The target is a bacterial phosphoribosyl-AMP cyclohydrolase, an enzyme of histidine biosynthesis. The site centres on the end of a helix and a neighbouring strand, and the binder is a 119-residue nanobody.

Target sequence: MTTDPIEPKCREQGSEFLPKFDSNGLLSAVVTHAETAEVLMVAFMDREALDATIASGEAHFHSRSRGRLWKKGESSGHVLKVAEIGVDCDQDALVLRCHPQGPTCHTGAASCFYRRLEDGSLHRV

Starting nanobody: QLQLVESGGGLVQPGGSLRLSCEASGSISSIYATAWYRQAPGKQRELVAWITKDGSTGYADSVKGRFTISRDNAKNTVYLQMNSLRPEDTAIYYCAATTLVYSKLTRHWGKGTPVTVSS

Co-folded model of the target and the binder:
């Protein structure tokens, strides 16, 4: 249970953007392809990552393994240009509708969801 | 229409300081974030520093501790204080504002102000 002082009604029924971060200071961000709606990746944002994303128009996340700001595609140039931000009902998750500038996955795949669970094993799609 | 005008660039010696200004006019109430970018010749434009509407700030690793972004709401102006300048900071510096209209993010760019750091 969160100790966020903002009433749930304000987030669910109001028009103000009031992102709700969890106890670790994070919220979920789902990245989809702006044209196909394909899910490309899922990652986490803290306030810094959200602000950097809005300020740049390019997706930034919080790297839980490094504990710091991470810009998707910074080294490769395969950035995710954000066209639209969808906000879930209680504002604790976002959908980033993006135009990817190359493969989203570091493996070279268009999506990080390049495997499915089939008959108890992972198979490439 | 939202307009952004940068000023304060110039020639400075290594170790010196400059303060860039970005004055916004027009439809300023729609701005959610203002940022400074820079672009050296032959390089991609890179995000340097940003300030959000609620006053949160952030910086690229390459400038942390040397650059400070701030805002004067009365003057509709965002500043970039650049200290301990290095030749690698040589670039054209651009002010950009992000507006959110409905669900669409749109960036608006200034014309840029050149900064040269050399002996």
């Amino acid at each position: 249970m969160t100790t966020d002082p903002i009433e749930p009604k304000c987030r669910e029924q109001g028009s103000e953007f009031l992102p709700k971060f969890d106890s670790n200071g994070l919220l979920s961000a789902v990245v989809t392809h702006a044209e196909t709606a394909e899910v490309l990746m899922v990652a986490f944002m803290d306030r810094e990552a959200l602000d950097a994303t809005i300020a740049s128009g390019e997706a930034h996340f919080h790297s839980r393994s490094r504990g710091r700001l991470w810009k998707k595609g910074e080294s490769s140039g395969h950035v995710l240009k954000v066209a639209e931000i969808g906000v879930d009902c209680d504002q604790d998750a976002l959908v980033l509708r993006c135009h990817p500038q190359g493969p989203t996955c570091h493996t070279g795949a268009a999506s990080c969801f390049y495997r499915r669970l089939e008959d108890g094993s992972l198979h490439r799609v | 229409q939202l307009q952004l005008v940068e000023s304060g660039g110039g020639l400075v010696q290594p170790g010196g300081s400059l303060r860039l200004s970005c004055e916004a006019s027009g439809s300023i109430s729609s701005i959610y974030a203002t940022a400074w970018y820079r672009q050296a010749p032959g390089k991609q434009r890179e995000l340097v520093a940003w300030i959000t509407k609620d006053g949160s700030t952030g910086y690229a690793d390459s400038v942390k501790g040397r650059f400070t972004i701030s805002r004067d709401n009365a003057k509709n102006t965002v500043y970039l204080q650049m200290n301990s300048l290095r030749p690698e900071d040589t670039a054209i510096y651009y002010c950009a504002a992000t507006t959110l209209v409905y669900s669409k993010l749109t960036r608006h760019w200034g014309k840029g102000t050149p900064v040269t750091v050399s002996s």

All structures and binding effects here are computed predictions rather than measurements. Residues are numbered sequentially along each chain, not by an antibody scheme.

At the start, binder A33, Y37, W50, T52, T98 and R107 meet the target helix between D51 and S56, while binder S103 and L105 meet the strand from V82 to I85. Both chains have a serine at position 56. Every replacement is in the binder, and each mutant is built from and compared with the working design, the best so far.

Problem: T52 in CDR2 rests against target D51, and R107 in CDR3 against target S56. Up, down or flat: where does predicted binding go with T52Y and R107N?

Solution: Far down. The mutant has no reliable bound pose. Tyrosine may be too bulky or asparagine too short, but this pairing cannot separate their effects.

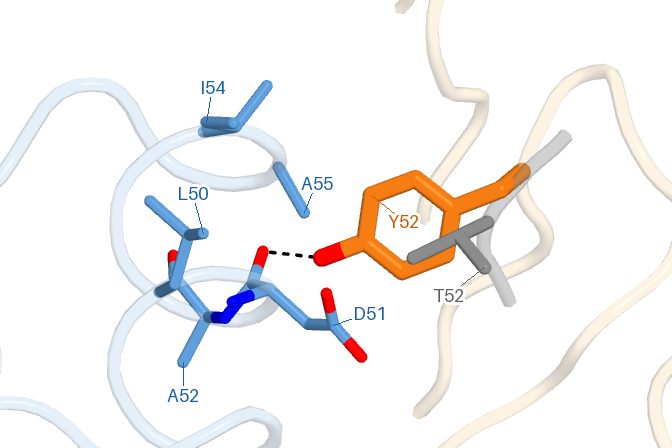
T52Y near target D51, I54 and A55, with the old side chain gray, the new one orange and target residues blue. In every panel, a dashed line is a polar contact in that particular model; the text counts only contacts that most of the models share.

Problem: In CDR3, T98 hydrogen-bonds to the backbone of target I54 and A55, and S103 touches target E84. True or false: T98H with S103Y would boost predicted affinity.

Solution: False; it falls sharply, and the binder cannot be placed with confidence. Both replacements put rings where small side chains sit, so either could crowd the interface.

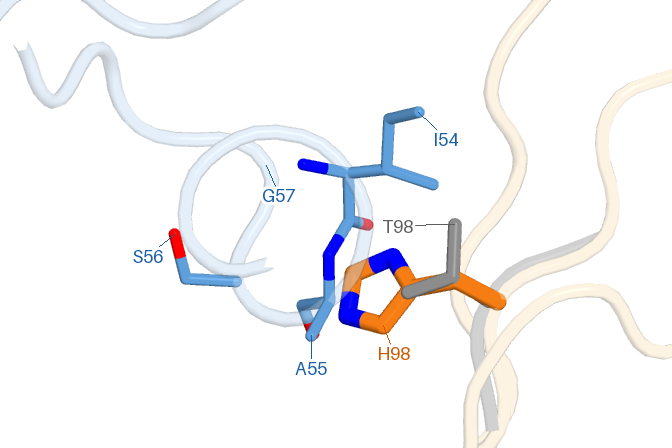
T98H beside target I54, A55, S56 and G57.

Problem: T98 bonds to the backbone at the end of the target helix, and R107 leans on target S56. Characterise the predicted binding outcome of T98S with R107Q.

Solution: Greatly improved binding, making this the working design. S98 keeps the backbone bonds and now packs against target A55 as well as I54. Q107 bonds to the backbone of target A55 and lies against S56 and G57, while binder L105 loses contact with target I85. A helix end exposes backbone carbonyls, which these smaller polar side chains may reach more comfortably, though neither earns the credit alone.

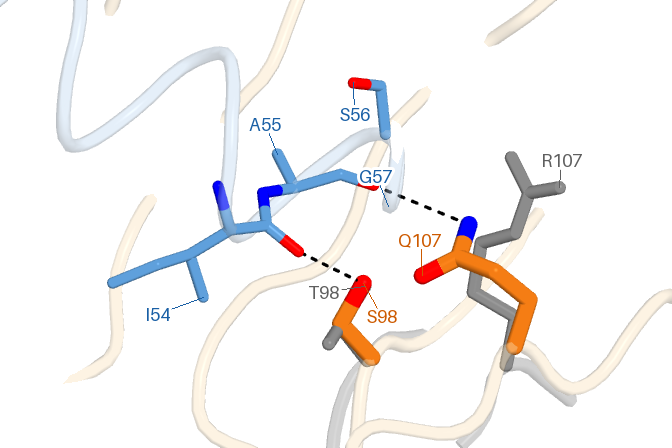
T98S and R107Q with target I54 through G57.

Problem: Binder S56 in CDR2 only grazes target D51, while S98 bonds to the backbone of target I54 and A55. Do S56K and S98M send predicted binding up or down, or leave it flat?

Solution: Far down, with no dependable pose. Methionine is longer than serine and lacks its hydroxyl, a plausible cause, although the lysine may contribute.

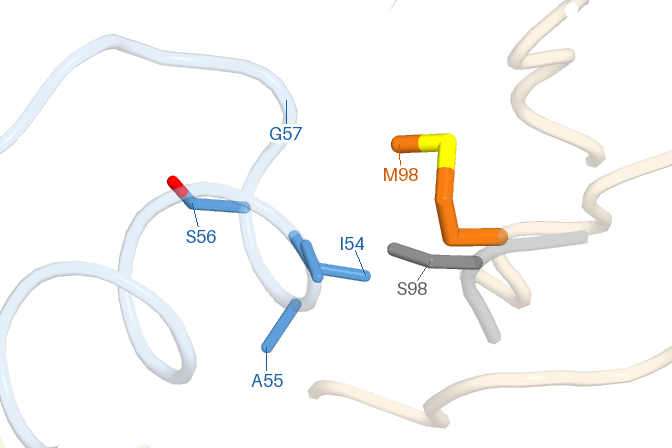
S98M beside target I54 through G57.

Problem: S56G and S98L replace the same binder serines, one near target D51 and the other bonded to the helix end. True or false: the pair would raise predicted affinity.

Solution: False; it drops steeply, and no convincing complex forms in the model. This mutant and the previous one both put a larger, nonpolar residue at 98, which casts suspicion on that position.

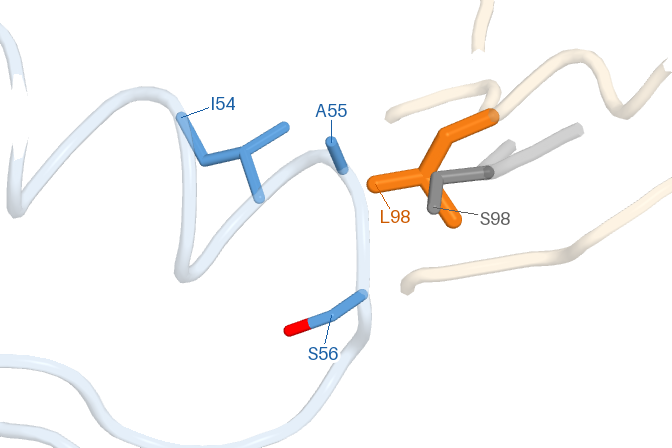
S98L with target I54, A55 and S56.

Problem: In the working design, S103 touches and hydrogen-bonds to target E84. Characterise the modelled outcome of S103H.

Solution: Essentially unchanged binding, so serine stays. Histidine contacts E84 without the hydrogen bond, and binder Y32 and L105 both come against target I54. Either the bond matters little or the added packing offsets its loss.

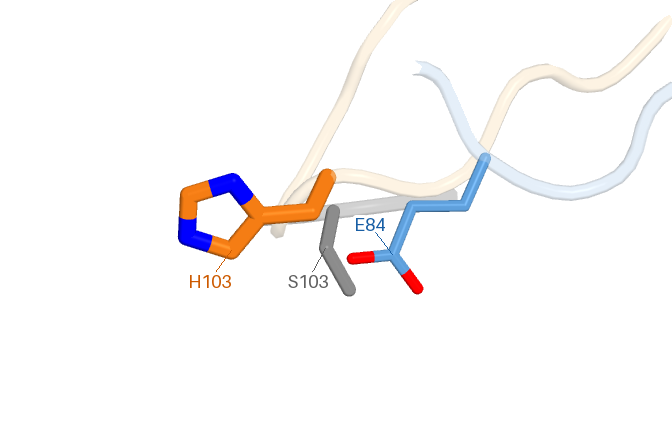
S103H next to target E84.

Problem: T52 sits against target D51. Up, down or flat: how does T52Y alone affect predicted binding?

Solution: Far down. Tyrosine by itself is enough to leave the binder without a reliable pose. The space against the helix probably accommodates threonine but not a large ring.

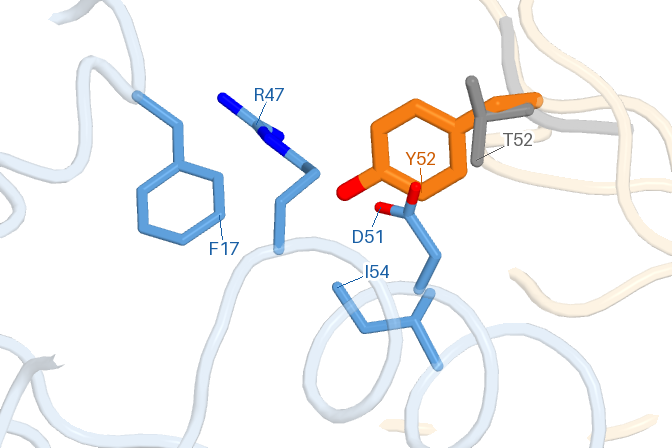
T52Y among target F17, R47, D51 and I54.

Problem: S103 bonds to target E84, and Q107 to the backbone of target A55. True or false: S103H with Q107D would strengthen predicted binding.

Solution: False; it weakens greatly, and the pose becomes uncertain. Since S103H alone is neutral, Q107D is the likely cause. Aspartate is shorter than glutamine, cannot donate its hydrogen bond, and would bring negative charge near backbone carbonyls.

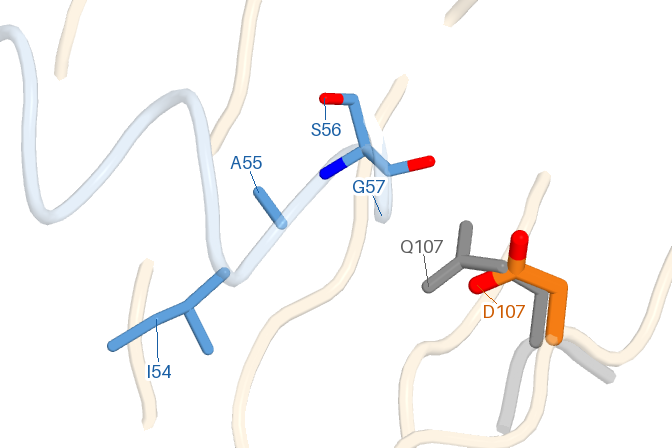
Q107D beside target I54 through G57.

Problem: S98 bonds to the target's helix end and S103 to target E84. Characterise the expected effect of S98F with S103P.

Solution: Severely impaired binding, with no trustworthy pose. Both hydroxyls disappear. Phenylalanine may collide with the helix and proline may distort CDR3, but their shares are unknown.

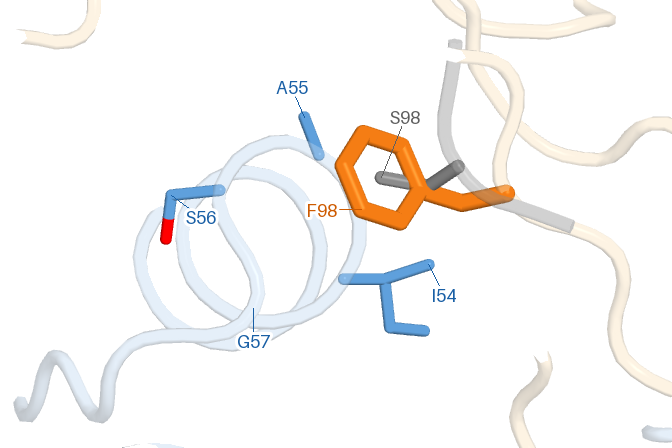
S98F facing target I54 through G57.

Problem: S98 both packs against and bonds to target I54 and A55. Is predicted binding up, down or flat with S98G?

Solution: Down. Glycine makes only glancing contact with those residues, although binder Y32 and L105 gain contact with target I54. Serine's hydroxyl therefore seems useful in itself, and the milder loss suggests that a gap here is easier to tolerate than extra bulk.

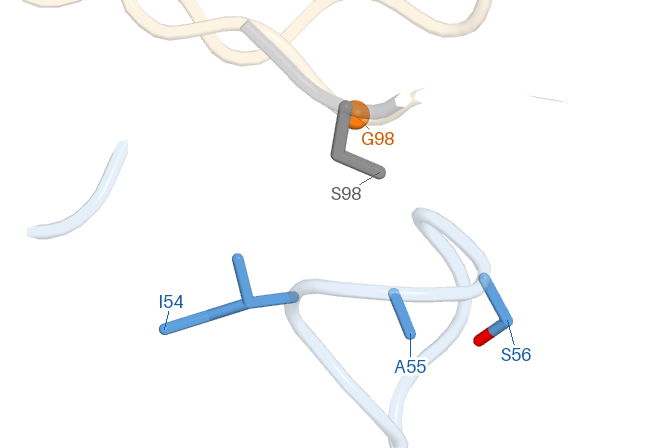
S98G with target I54, A55 and S56.

Problem: Y59 in CDR2 only brushes target E48. True or false: Y59E would boost computed affinity.

Solution: False; it stays about level, and the replacement is not kept. Glutamate also scarcely reaches E48, probably remaining too far away for much repulsion. Binder Y32 gains contact with target I54 and binder S56 bonds to target D51, without evident benefit.

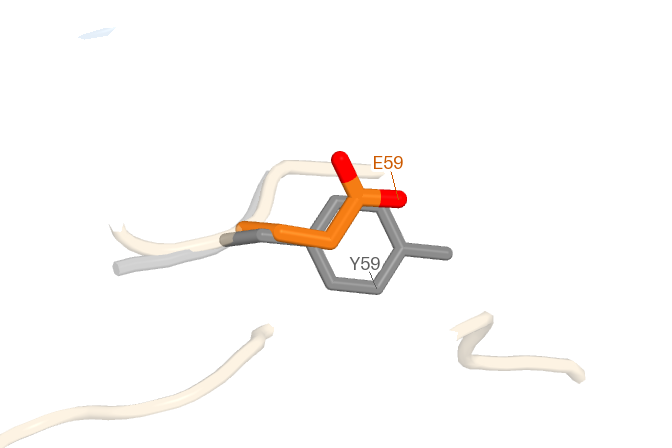
Y59E, with no target residue close enough to be drawn.

Problem: The hydroxyl of S98 engages the backbone of target I54 and A55. Characterise the predicted outcome of S98Y.

Solution: Greatly impaired binding, and no settled pose. Tyrosine also has a hydroxyl, but carries it at the far end of a ring. This single replacement suggests that position 98 needs its hydrogen-bond donor on a short side chain.

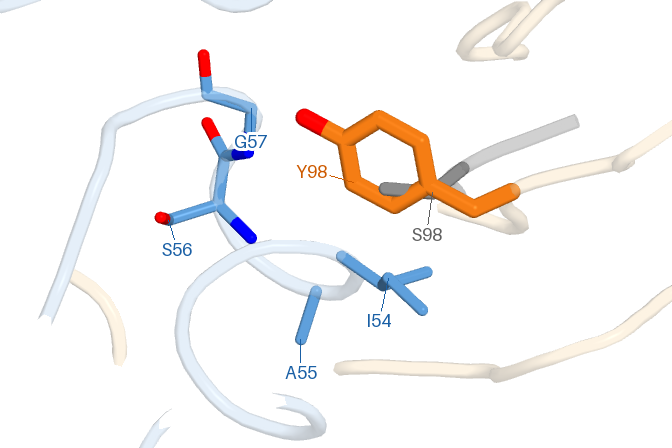
S98Y beside target I54 through G57.

Problem: Q107 bonds to the backbone of target A55 and lies against target S56 and G57. Up, down or flat: what does Q107Y do to modelled binding?

Solution: Far down. Tyrosine bonds to the backbone of target I54 and G57 and packs along A55 to G57, and binder Y32 gains contact with target I54. However, S98 loses its bond to target A55. The ring may disturb the fit of its neighbour, but the contacts do not explain so large a loss.

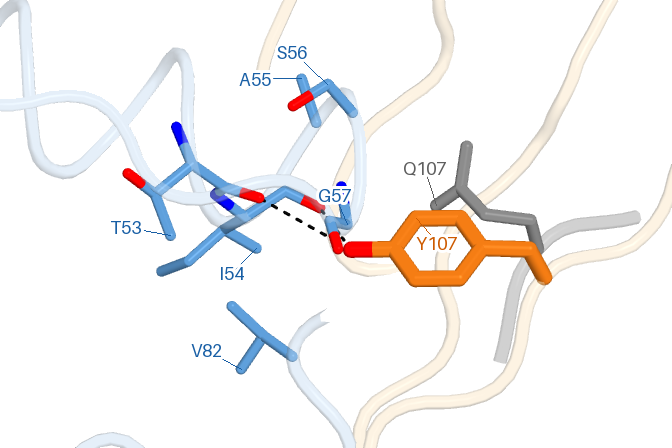
Q107Y with target T53 through G57 and V82.

Problem: S103 touches and bonds to target E84. True or false: S103R would increase predicted affinity.

Solution: True, it goes up, and R103 joins the working design. Arginine lies against E84 without the hydrogen bond. Opposite charges plausibly help, although no salt bridge is modelled. Binder Y32 meets target I54 and binder S56 bonds to target D51, but those contacts also accompany the neutral Y59E, so they are unlikely to be the whole explanation.

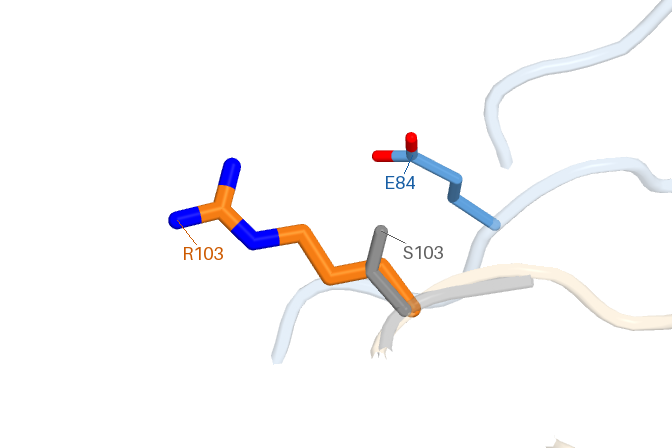
S103R next to target E84.

Problem: T52 rests on target D51, to which binder S56 now hydrogen-bonds. Characterise the computed outcome of T52A with S56T.

Solution: Impaired binding. Binder A52 makes no lasting contact with the target, and T56 only skims D51. A looser hold on that aspartate probably accounts for the decline, and either replacement could be responsible.

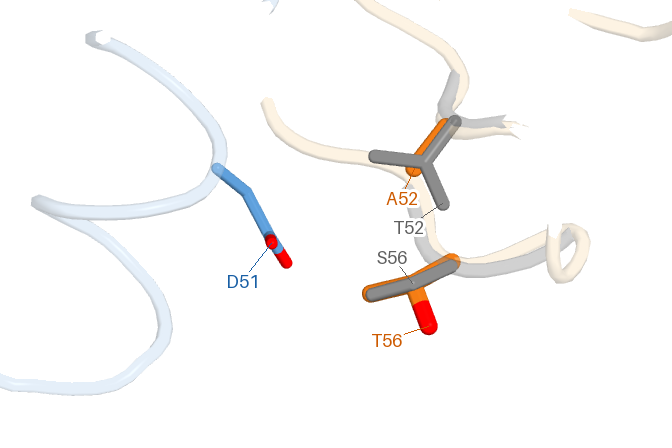
T52A and S56T around target D51.

Problem: Y32 in CDR1 packs against target I54, and binder S56 bonds to target D51. Up, down or flat: how does predicted binding respond to Y32I with S56Y?

Solution: Up, and both replacements enter the working design. I32 keeps the contact with I54, while Y56 gives up the D51 bond and rests on target R47. Isoleucine may suit its nonpolar partner, and an aromatic ring can lie favorably along arginine, but neither replacement is tested alone.

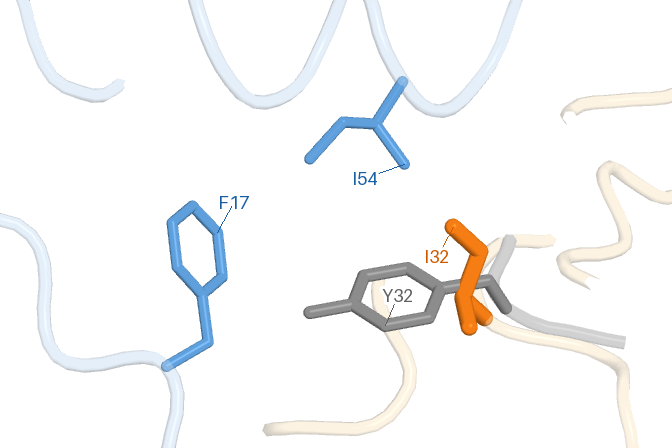
Y32I near target F17 and I54.

Problem: S98 now bonds to the backbone of target I54 and packs against target A55. True or false: S98F would boost predicted affinity in this setting.

Solution: False; it plunges, leaving no credible pose. Phenylalanine does this without the proline that accompanied it earlier, probably by removing the hydrogen bond and overfilling a tight space.

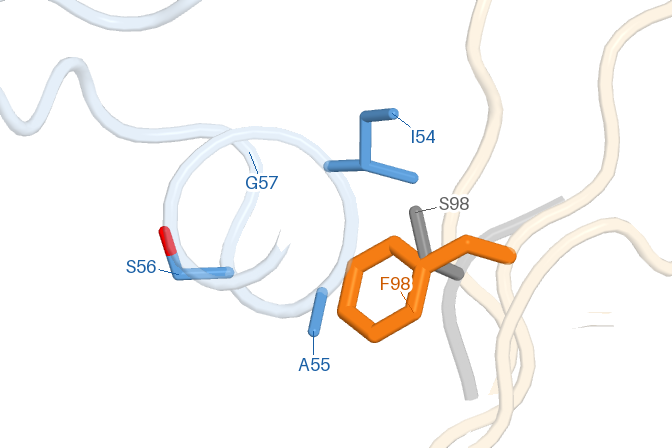
S98F alongside target I54 through G57.

Problem: W50 in CDR2 spreads across target D51, A52, A55 and L69, while S98 meets target I54 and A55. Characterise the predicted outcome of W50F with S98W.

Solution: Severely impaired binding, with no reliable placement on the target. Tryptophan at 98 fits the pattern of bulky residues faring poorly there. Phenylalanine at 50 may also cover less surface, but its own effect remains unknown.

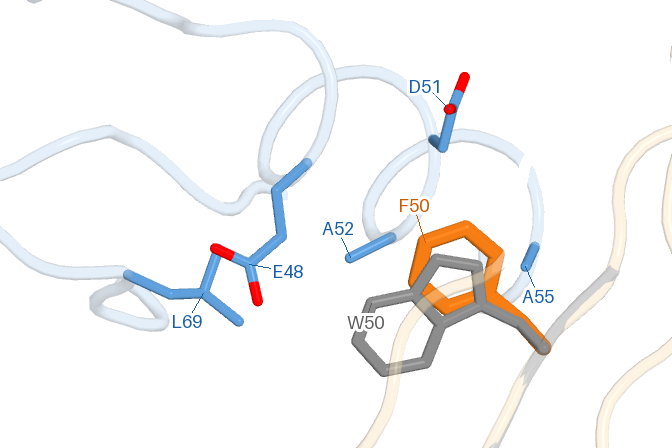
W50F, with the mutant laid onto the working design's pose, near target D51, A52, A55 and L69.

The best design overall carries Y32I, S56Y, T98S, S103R and R107Q. It is predicted to bind far better than the start, and its interface is modelled with confidence.

Final sequence: QLQLVESGGGLVQPGGSLRLSCEASGSISSIIATAWYRQAPGKQRELVAWITKDGYTGYADSVKGRFTISRDNAKNTVYLQMNSLRPEDTAIYYCAASTLVYRKLTQHWGKGTPVTVSS

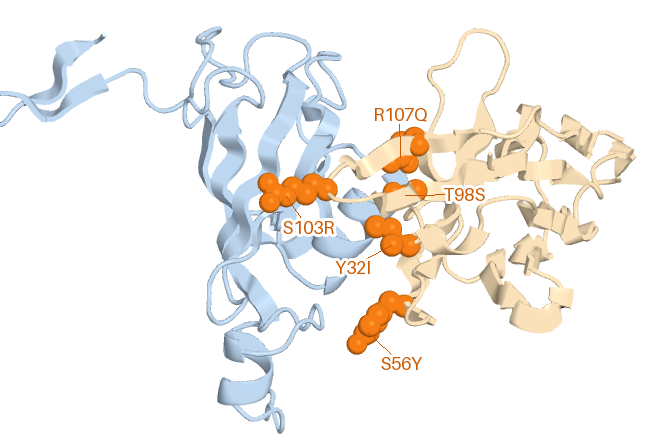
The whole final complex, with the target pale blue, the binder pale orange and side chains that differ from the start as orange spheres.

The predictions favor, above all, a close polar fit to the target's helix end, from I54 to G57. Binder position 98 wants a short hydrogen-bond donor, and serine there with glutamine at 107 is the best pairing tried.

Along the helix, the favored design keeps the broad ring of W50 over target D51, A52, A55 and nearby L69, and the compact T52 against D51. Nonpolar I32 meets target I54 and aromatic Y56 meets target R47, a benefit seen only as a pair. On the strand, positively charged arginine is preferred at 103, beside target E84. Other contacts are present but untested: binder A33 and Y37 lie on the helix, K64 forms a salt bridge with target E48, and L105 packs against target V82 while bonding backbone to backbone with A83.

The predictions argue against bulky side chains or glycine at 98, tyrosine at 52 or 107, and probably negative charge at 107. At this site they favor side chains sized to the space, even over larger ones that make more contacts.